The target is a zinc ribbon domain-containing protein from an unclassified Clostridium.

Target sequence: MNLNRKCFFCGTRYHYCPSCPDDELKPVWHVLFCKETCKQMDKILSDHTFKKIADAEAYAALSALTYDLDKIDNPDNVRHIKEILASHKTKKTPQKTPDATASEKQ

Starting nanobody, numbered sequentially along the chain: EVQLVESGGGLVQPGGSLRLSCVGSGRYILRMDMGWYRQAPGQEPEFLARISYAGSAKYADSVKGRFTISRDLAKSTVYLQMDYLKPEDTAVYYCNANLSEYGLSAWGQGTQVTVSS

Predicted complex (target, then binder):
């Protein structure tokens, strides 16, 4: 099988031929993505880049998907995923600068 | 960041042909719709053609049948083949990339096309 495309998200080479009988009914997003998980992750990272979703939303969306970081051959995407995952794992109770009216529970 | 670089402009005789190229770069460039506009001195910018990442093309009526837009995803390049050129096609031609879902837009610096005898 001729692997005629490279996945925009993970760099995996794959076959997609929209004019071929085997592929003519497949969704057109196969032009860029080898599988639906890659398309979904690309949207999550894009939404995060353009501030449509915050760190917490991006973290939750990525956590709902099954994927293998070692199989993503795209340094920008791997770095971005790691940043999102790290932003949530390092968060604690929201912190704010104390002021005269603030109180903290212990 | 999205950056676009046009090339292929120049001087051509009426009835001639010219192919413009636009090389794009940026993290999301392959998801962007890309297209061509032109502007002659003292005129409003004019839409010419647009192509989606999936290959769907749209043309302005003024150039349909004479101009052909195409895209090479592997080279991150969009082309405008211009045939049967007329003096009224004289303008600066601009490449545009758009990811409208996010309000992202980018323009090249333009390339001059001059059609004269």

All structures and binding changes described here are computed predictions, not experimental observations.

## Variant 1: Y28D

Y28D, in the binder's CDR1, comes out far behind the starting design in the prediction, so the starting design remains the reference. The tyrosine lies against target S46, T49 and F50 and hydrogen-bonds to T49. With aspartate, the binder cannot be placed on the target with confidence. A short, charged side chain probably cannot cover the surface that the ring covers.

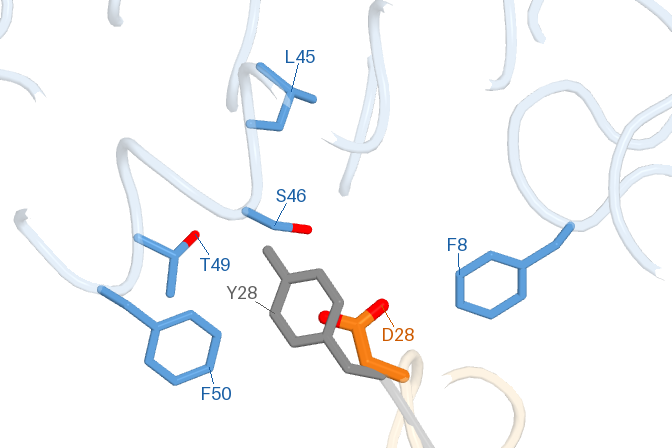
Y28D overlaid on the reference pose, with the old side chain in gray, the new one in orange, and target F8, L45, S46, T49 and F50 in blue. Throughout, dashed lines are the polar contacts of just the one model drawn; the text goes by what most predictions agree on, which may be fewer bonds.

## Variant 2: R31M

The CDR1 replacement R31M falls far behind the reference in the prediction. Binder R31 forms a salt bridge with target D42, hydrogen-bonds to S46 and rests against F8. The methionine variant has no reliable bound arrangement. Methionine keeps a long, flexible chain but lacks the charge and the hydrogen-bond donors, which suggests that the polar end of arginine matters here.

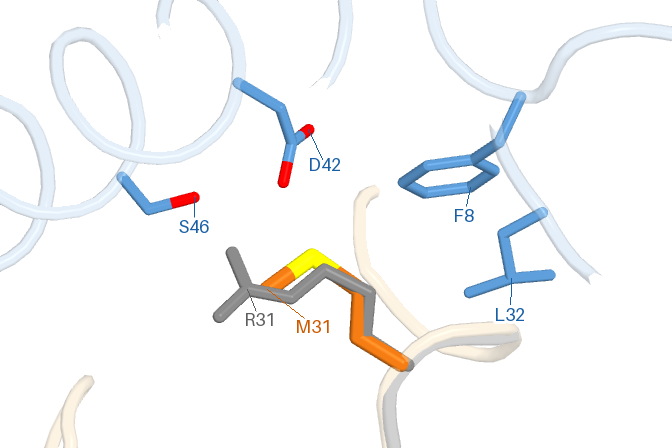
R31M superimposed on the reference pose, beside target F8, L32, D42 and S46.

## Variant 3: N98S

With N98S in CDR3, the binder comes out ahead in the prediction, and this variant becomes the reference. Neither asparagine nor serine holds a persistent contact with the target, so the contacts do not explain the gain. The smaller side chain may suit the shape of the loop, but that is conjecture.

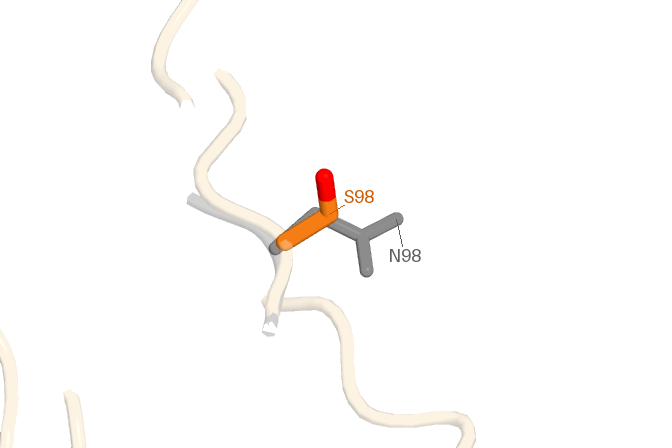
N98S in the binder, with no target residue near enough to be drawn.

## Variant 4: L30N

L30N, in CDR1, lands far behind in the prediction and is dropped. Asparagine still meets target F8, as leucine does, but the binder shifts on the target. Binder R27 loses its packing against target D76, binder R31 leaves target F8, and binder Y102 loses its hydrogen bond to the backbone of target D47. A small polar amide is probably a poor partner for the phenyl ring, with effects that spread across the interface.

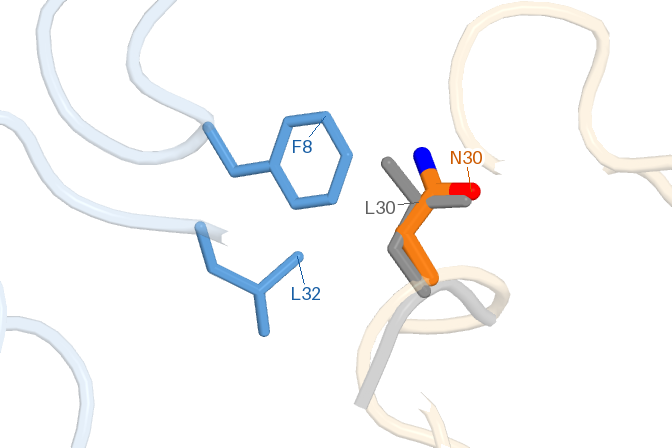
L30N next to target F8 and L32.

## Variant 5: Y102K

The prediction puts Y102K, in CDR3, far behind the reference. Binder Y102 nestles among target S46, D47, F50 and K52, with hydrogen bonds to S46 and D47, including the D47 backbone. Lysine could in principle pair with that aspartate, yet no dependable complex emerges. The broad ring and its hydroxyl seem to fit this site in a way that a flexible, charged chain does not.

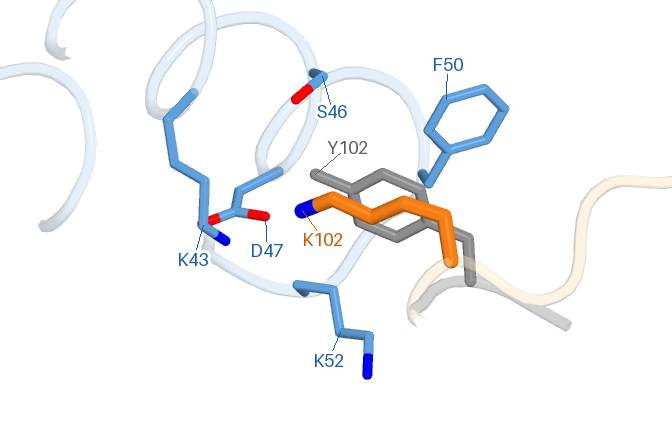
Y102K laid onto the reference pose, among target K43, S46, D47, F50 and K52.

## Variant 6: E101K

E101K reverses a charge in CDR3 and comes out far behind in the prediction. Binder E101 has mixed surroundings: it forms a salt bridge with target K43 but also sits near the like charge of target D47. With lysine, the binder's placement becomes uncertain. Losing the salt bridge and setting a positive charge beside K43 probably cost more than any relief near D47 returns.

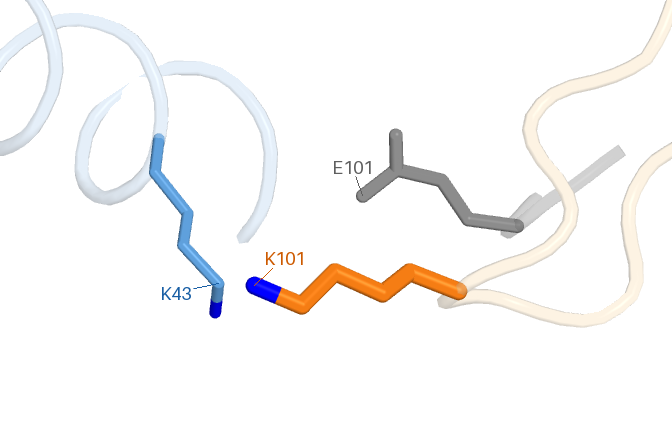
E101K shown with target K43.

## Variant 7: L104I

L104I, in CDR3, moves ahead in the prediction and joins N98S in the new reference. Both leucine and isoleucine lean on target F50, so the contacts alone do not account for the difference. Isoleucine has the same size and hydrophobic character but branches closer to the backbone, which may improve the fit against the ring or steady the loop.

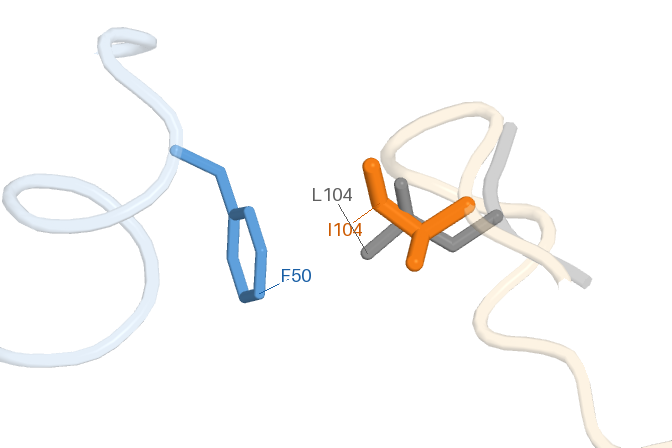
L104I alongside target F50.

## Variant 8: Y102M

The CDR3 variant Y102M finishes far behind in the prediction. It gives no trustworthy bound structure, whereas the tyrosine contacts target S46, D47, F50 and K52. Methionine offers hydrophobic surface but has neither a flat ring nor a hydroxyl for bonding to S46 and D47. Since a neutral chain also fares badly, the charge of lysine is unlikely to be the whole explanation for Y102K.

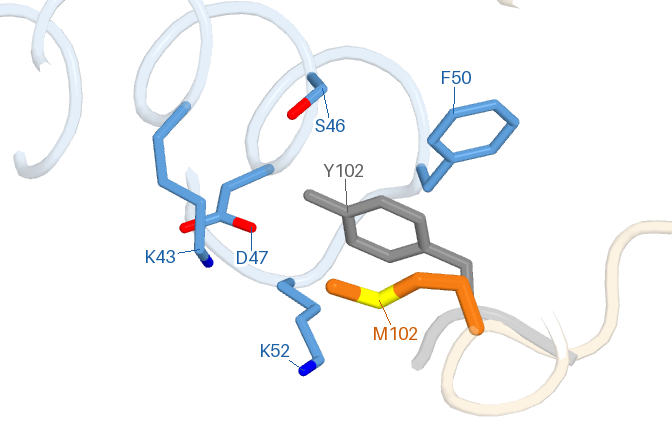
Y102M placed on the reference pose, with target K43, S46, D47, F50 and K52.

## Variant 9: E101L

E101L leaves the binder far behind the reference in the prediction. Leucine at this CDR3 position removes both the salt bridge to target K43 and the like-charge approach to target D47, and the modelled complex is no longer reliable. Simply removing the carboxylate therefore appears harmful, even when no positive charge is introduced.

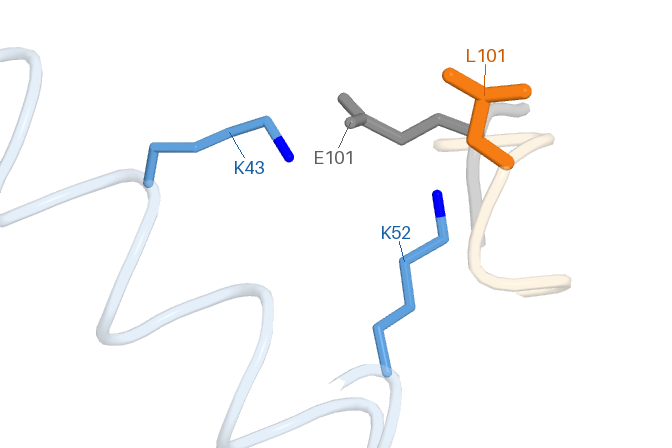
E101L overlaid on the reference pose, near target K43 and K52.

## Variant 10: I29V

I29V, in CDR1, comes out about level in the prediction, and the reference keeps its isoleucine. Neither side chain engages the target consistently. The neighbouring binder residue Y28 picks up a contact with target F8, without an evident benefit. Trimming a carbon seems to be tolerated at this position, perhaps because it has no direct part in the interface.

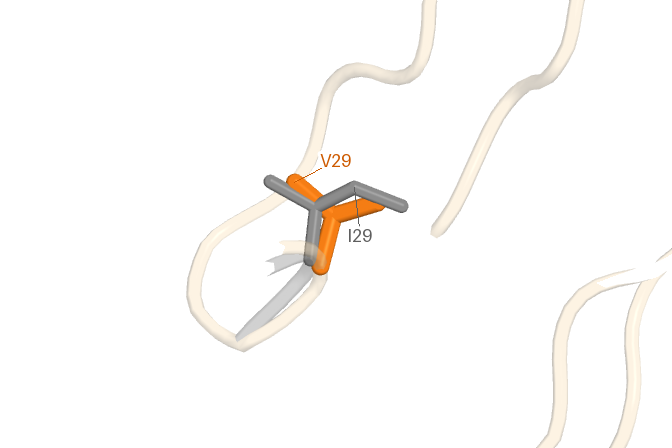
I29V in the binder, with no target residue within drawing distance.

## Variant 11: Y53A

In CDR2, Y53A trails far behind the reference in the prediction. Binder Y53 covers target V31 and L32, hydrophobic residues on a helix, while alanine only grazes them. The likely cost is the loss of buried nonpolar surface, since a methyl group cannot span the distance that the aromatic ring does.

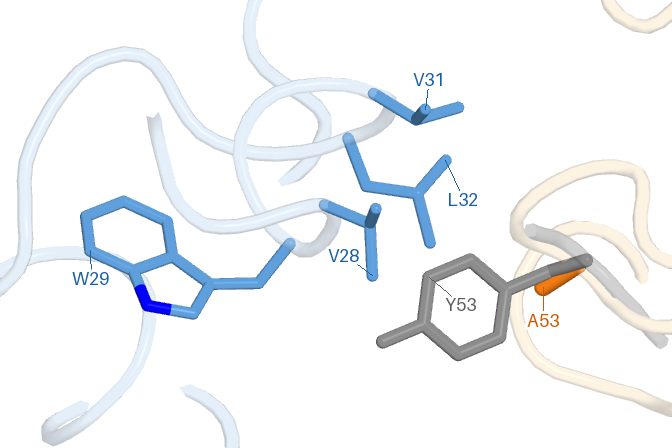
Y53A facing target V28, W29, V31 and L32.

## Variant 12: Y53L

Y53L comes out behind in the prediction, though by less than the alanine variant. Leucine keeps the contact with target L32 but not with V31. Binder A54 also loses its contact with target V28, while binder Y28 gains one with target F8. The order of tyrosine, then leucine, then alanine suggests that this patch rewards broad coverage, which a medium-sized aliphatic chain supplies only in part.

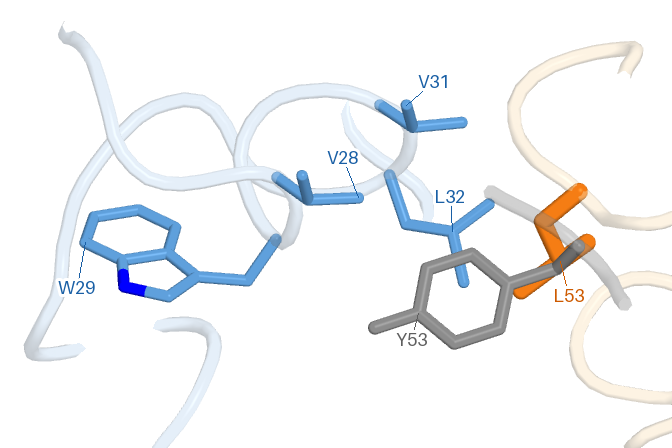
Y53L with target V28, W29, V31 and L32 around it.

## Variant 13: Y28V

The prediction places Y28V, in CDR1, far behind the reference. The tyrosine's packing against target S46, T49 and F50 and its hydrogen bond to T49 give way to a complex too uncertain to interpret. Valine is hydrophobic and aspartate is charged, yet both do poorly here. What they probably lack in common is the reach of the ring and its hydroxyl.

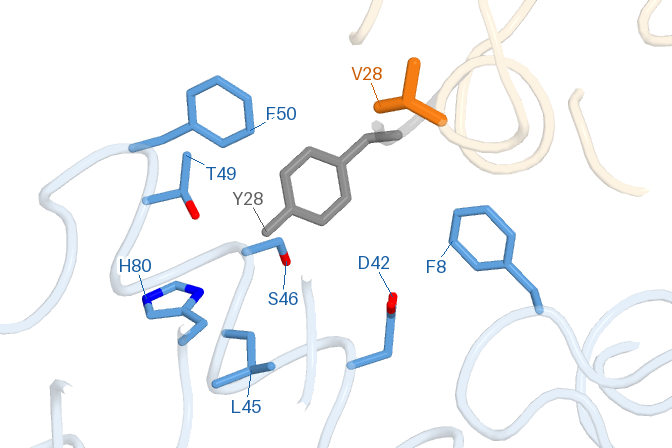
Y28V superimposed on the reference pose, with target residues including F8, S46, T49 and F50.

## Variant 14: E101G

E101G removes a CDR3 side chain and ends up far behind in the prediction. Glycine cannot form the glutamate's salt bridge to target K43, and no convincing bound position is found. Extra loop flexibility may contribute, but lysine, leucine and glycine all share the loss of the negative charge. That is the simplest reading, despite the nearby target D47.

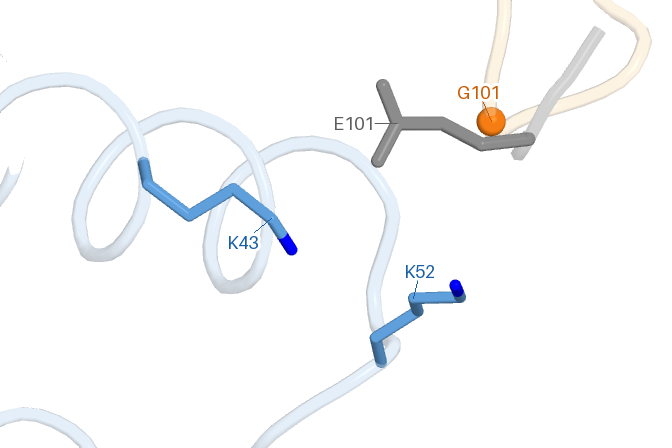
E101G laid onto the reference pose, beside target K43 and K52.

## Variant 15: L30E

With L30E in CDR1, the binder drops far behind in the prediction. In the current reference, binder L30 sits against target F8 and L32; with glutamate, the binder has no well-defined placement. Burying a carboxylate against these nonpolar side chains is probably costly, and the negative charge of target D42 nearby may add repulsion.

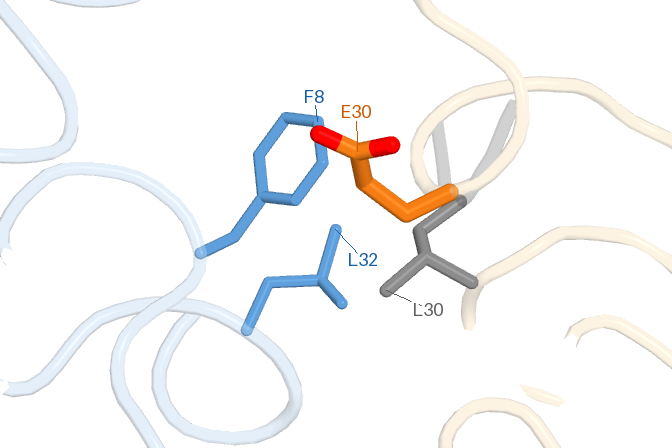
L30E placed on the reference pose, next to target F8 and L32.

## Variant 16: L99Y

L99Y, in CDR3, comes out far behind the reference in the prediction. Tyrosine touches target F50, as leucine does, but binder R31 loses its hydrogen bond to target S46. The larger ring may crowd this part of the interface and disturb the polar contacts beside it. Keeping the local partner is evidently no assurance that the rest of the interface stays intact.

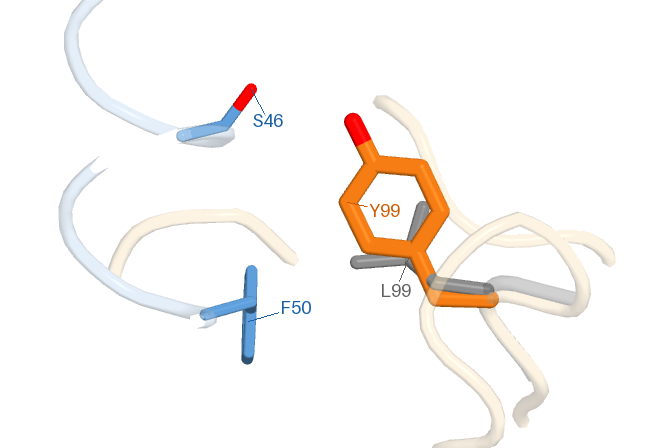
L99Y close to target S46 and F50.

## Variant 17: L30Y

The CDR1 replacement L30Y comes out ahead in the prediction and is carried forward with N98S and L104I. Tyrosine keeps leucine's contacts with target F8 and L32, extends to F33 and D42, and hydrogen-bonds to D42. Elsewhere, binder Y28 gains a hydrogen bond to the backbone of target S46, and binder R31 gives up its contact with target F8.

This site pairs a hydrophobic patch with an acidic edge. Tyrosine plausibly serves both, laying its ring on the patch and offering its hydroxyl to the carboxylate. Asparagine and glutamate bring polarity without comparable nonpolar surface.

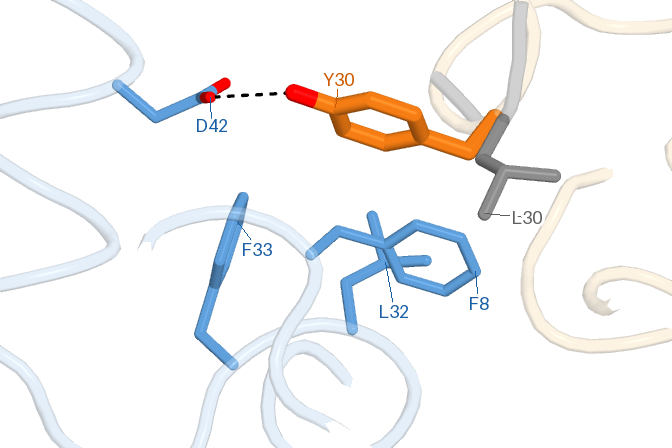
L30Y among target F8, L32, F33 and D42.

## Variant 18: R31D

R31D, a charge reversal in CDR1, is far behind the new reference in the prediction. The arginine's salt bridge to target D42 and hydrogen bond to target S46 are exchanged for a short acidic side chain, and no credible complex results. Repulsion from D42 is plausible. Together with R31M, this points to a need for a long, positively charged hydrogen-bond donor.

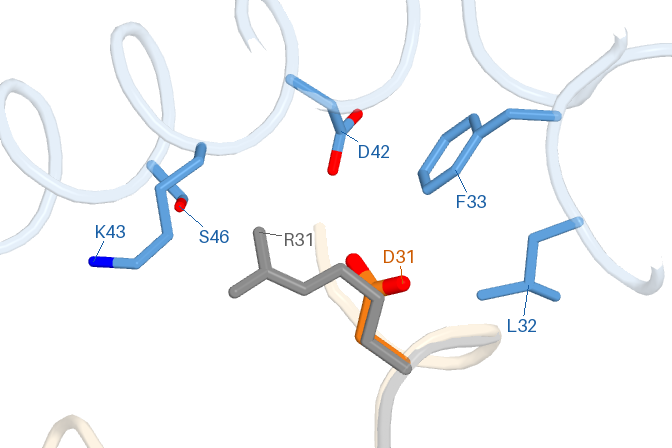
R31D overlaid on the reference pose, with target L32, F33, D42, K43 and S46.

## Variant 19: Y102H

Y102H, in CDR3, falls behind in the prediction, less severely than lysine or methionine at this position, and is not kept. Histidine still rests against target F50 and K52 and hydrogen-bonds to D47. It loses the tyrosine's packing against S46 and D47, along with the hydrogen bonds to S46 and the D47 backbone. Binder R31 also loses its bond to target S46. A smaller polar ring appears to do only part of tyrosine's job.

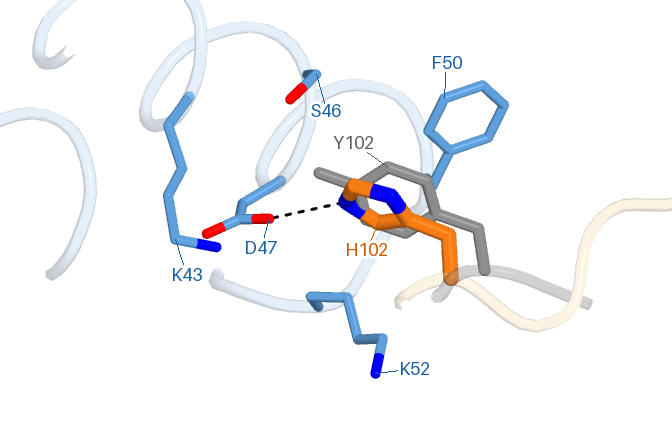
Y102H surrounded by target K43, S46, D47, F50 and K52.

## Final design

The best design carries L30Y/N98S/L104I and comes out far ahead of the starting nanobody in the prediction, with a confidently modelled interface.

Final sequence: EVQLVESGGGLVQPGGSLRLSCVGSGRYIYRMDMGWYRQAPGQEPEFLARISYAGSAKYADSVKGRFTISRDLAKSTVYLQMDYLKPEDTAVYYCNASLSEYGISAWGQGTQVTVSS

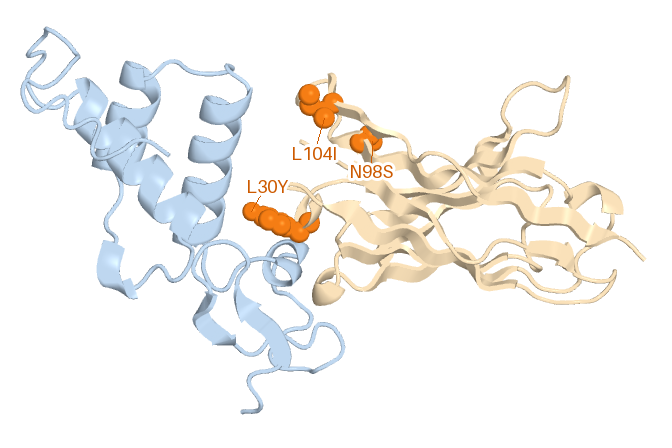
The whole final complex, with the target in pale blue, the binder in pale orange and the side chains of L30Y/N98S/L104I as orange spheres.

## What the target wants from a binder

The predictions favor tyrosines that combine broad packing with hydrogen bonds. Binder Y28 and Y102 engage the target helix around S46 and F50, bonding to T49 and D47 respectively as well as to S46. Binder Y30 links the target's F8, L32 and F33 patch to D42. At binder position 53, a large ring covering target V31 and L32 is preferred to smaller aliphatic groups.

They also favor matched charges: arginine at binder position 31 for target D42, and glutamate at 101 for target K43, even with target D47 close by. Around target F50, aliphatic side chains do well, with leucine preferred to tyrosine at binder position 99 and isoleucine to leucine at 104. Serine is favored over asparagine at 98 for reasons the contacts do not reveal.

Binder R27 meets target D76, N77 and H80, binder A54 meets target V28, and binder framework residue L73 meets target F8 and L32, but no variant tests these positions.

For predicted binding, the changes to avoid are shrinking the interface tyrosines or replacing them with flexible chains, neutralizing or reversing the charges at binder positions 31 and 101, putting a small polar or acidic residue at 30, and adding a bulky ring at 99.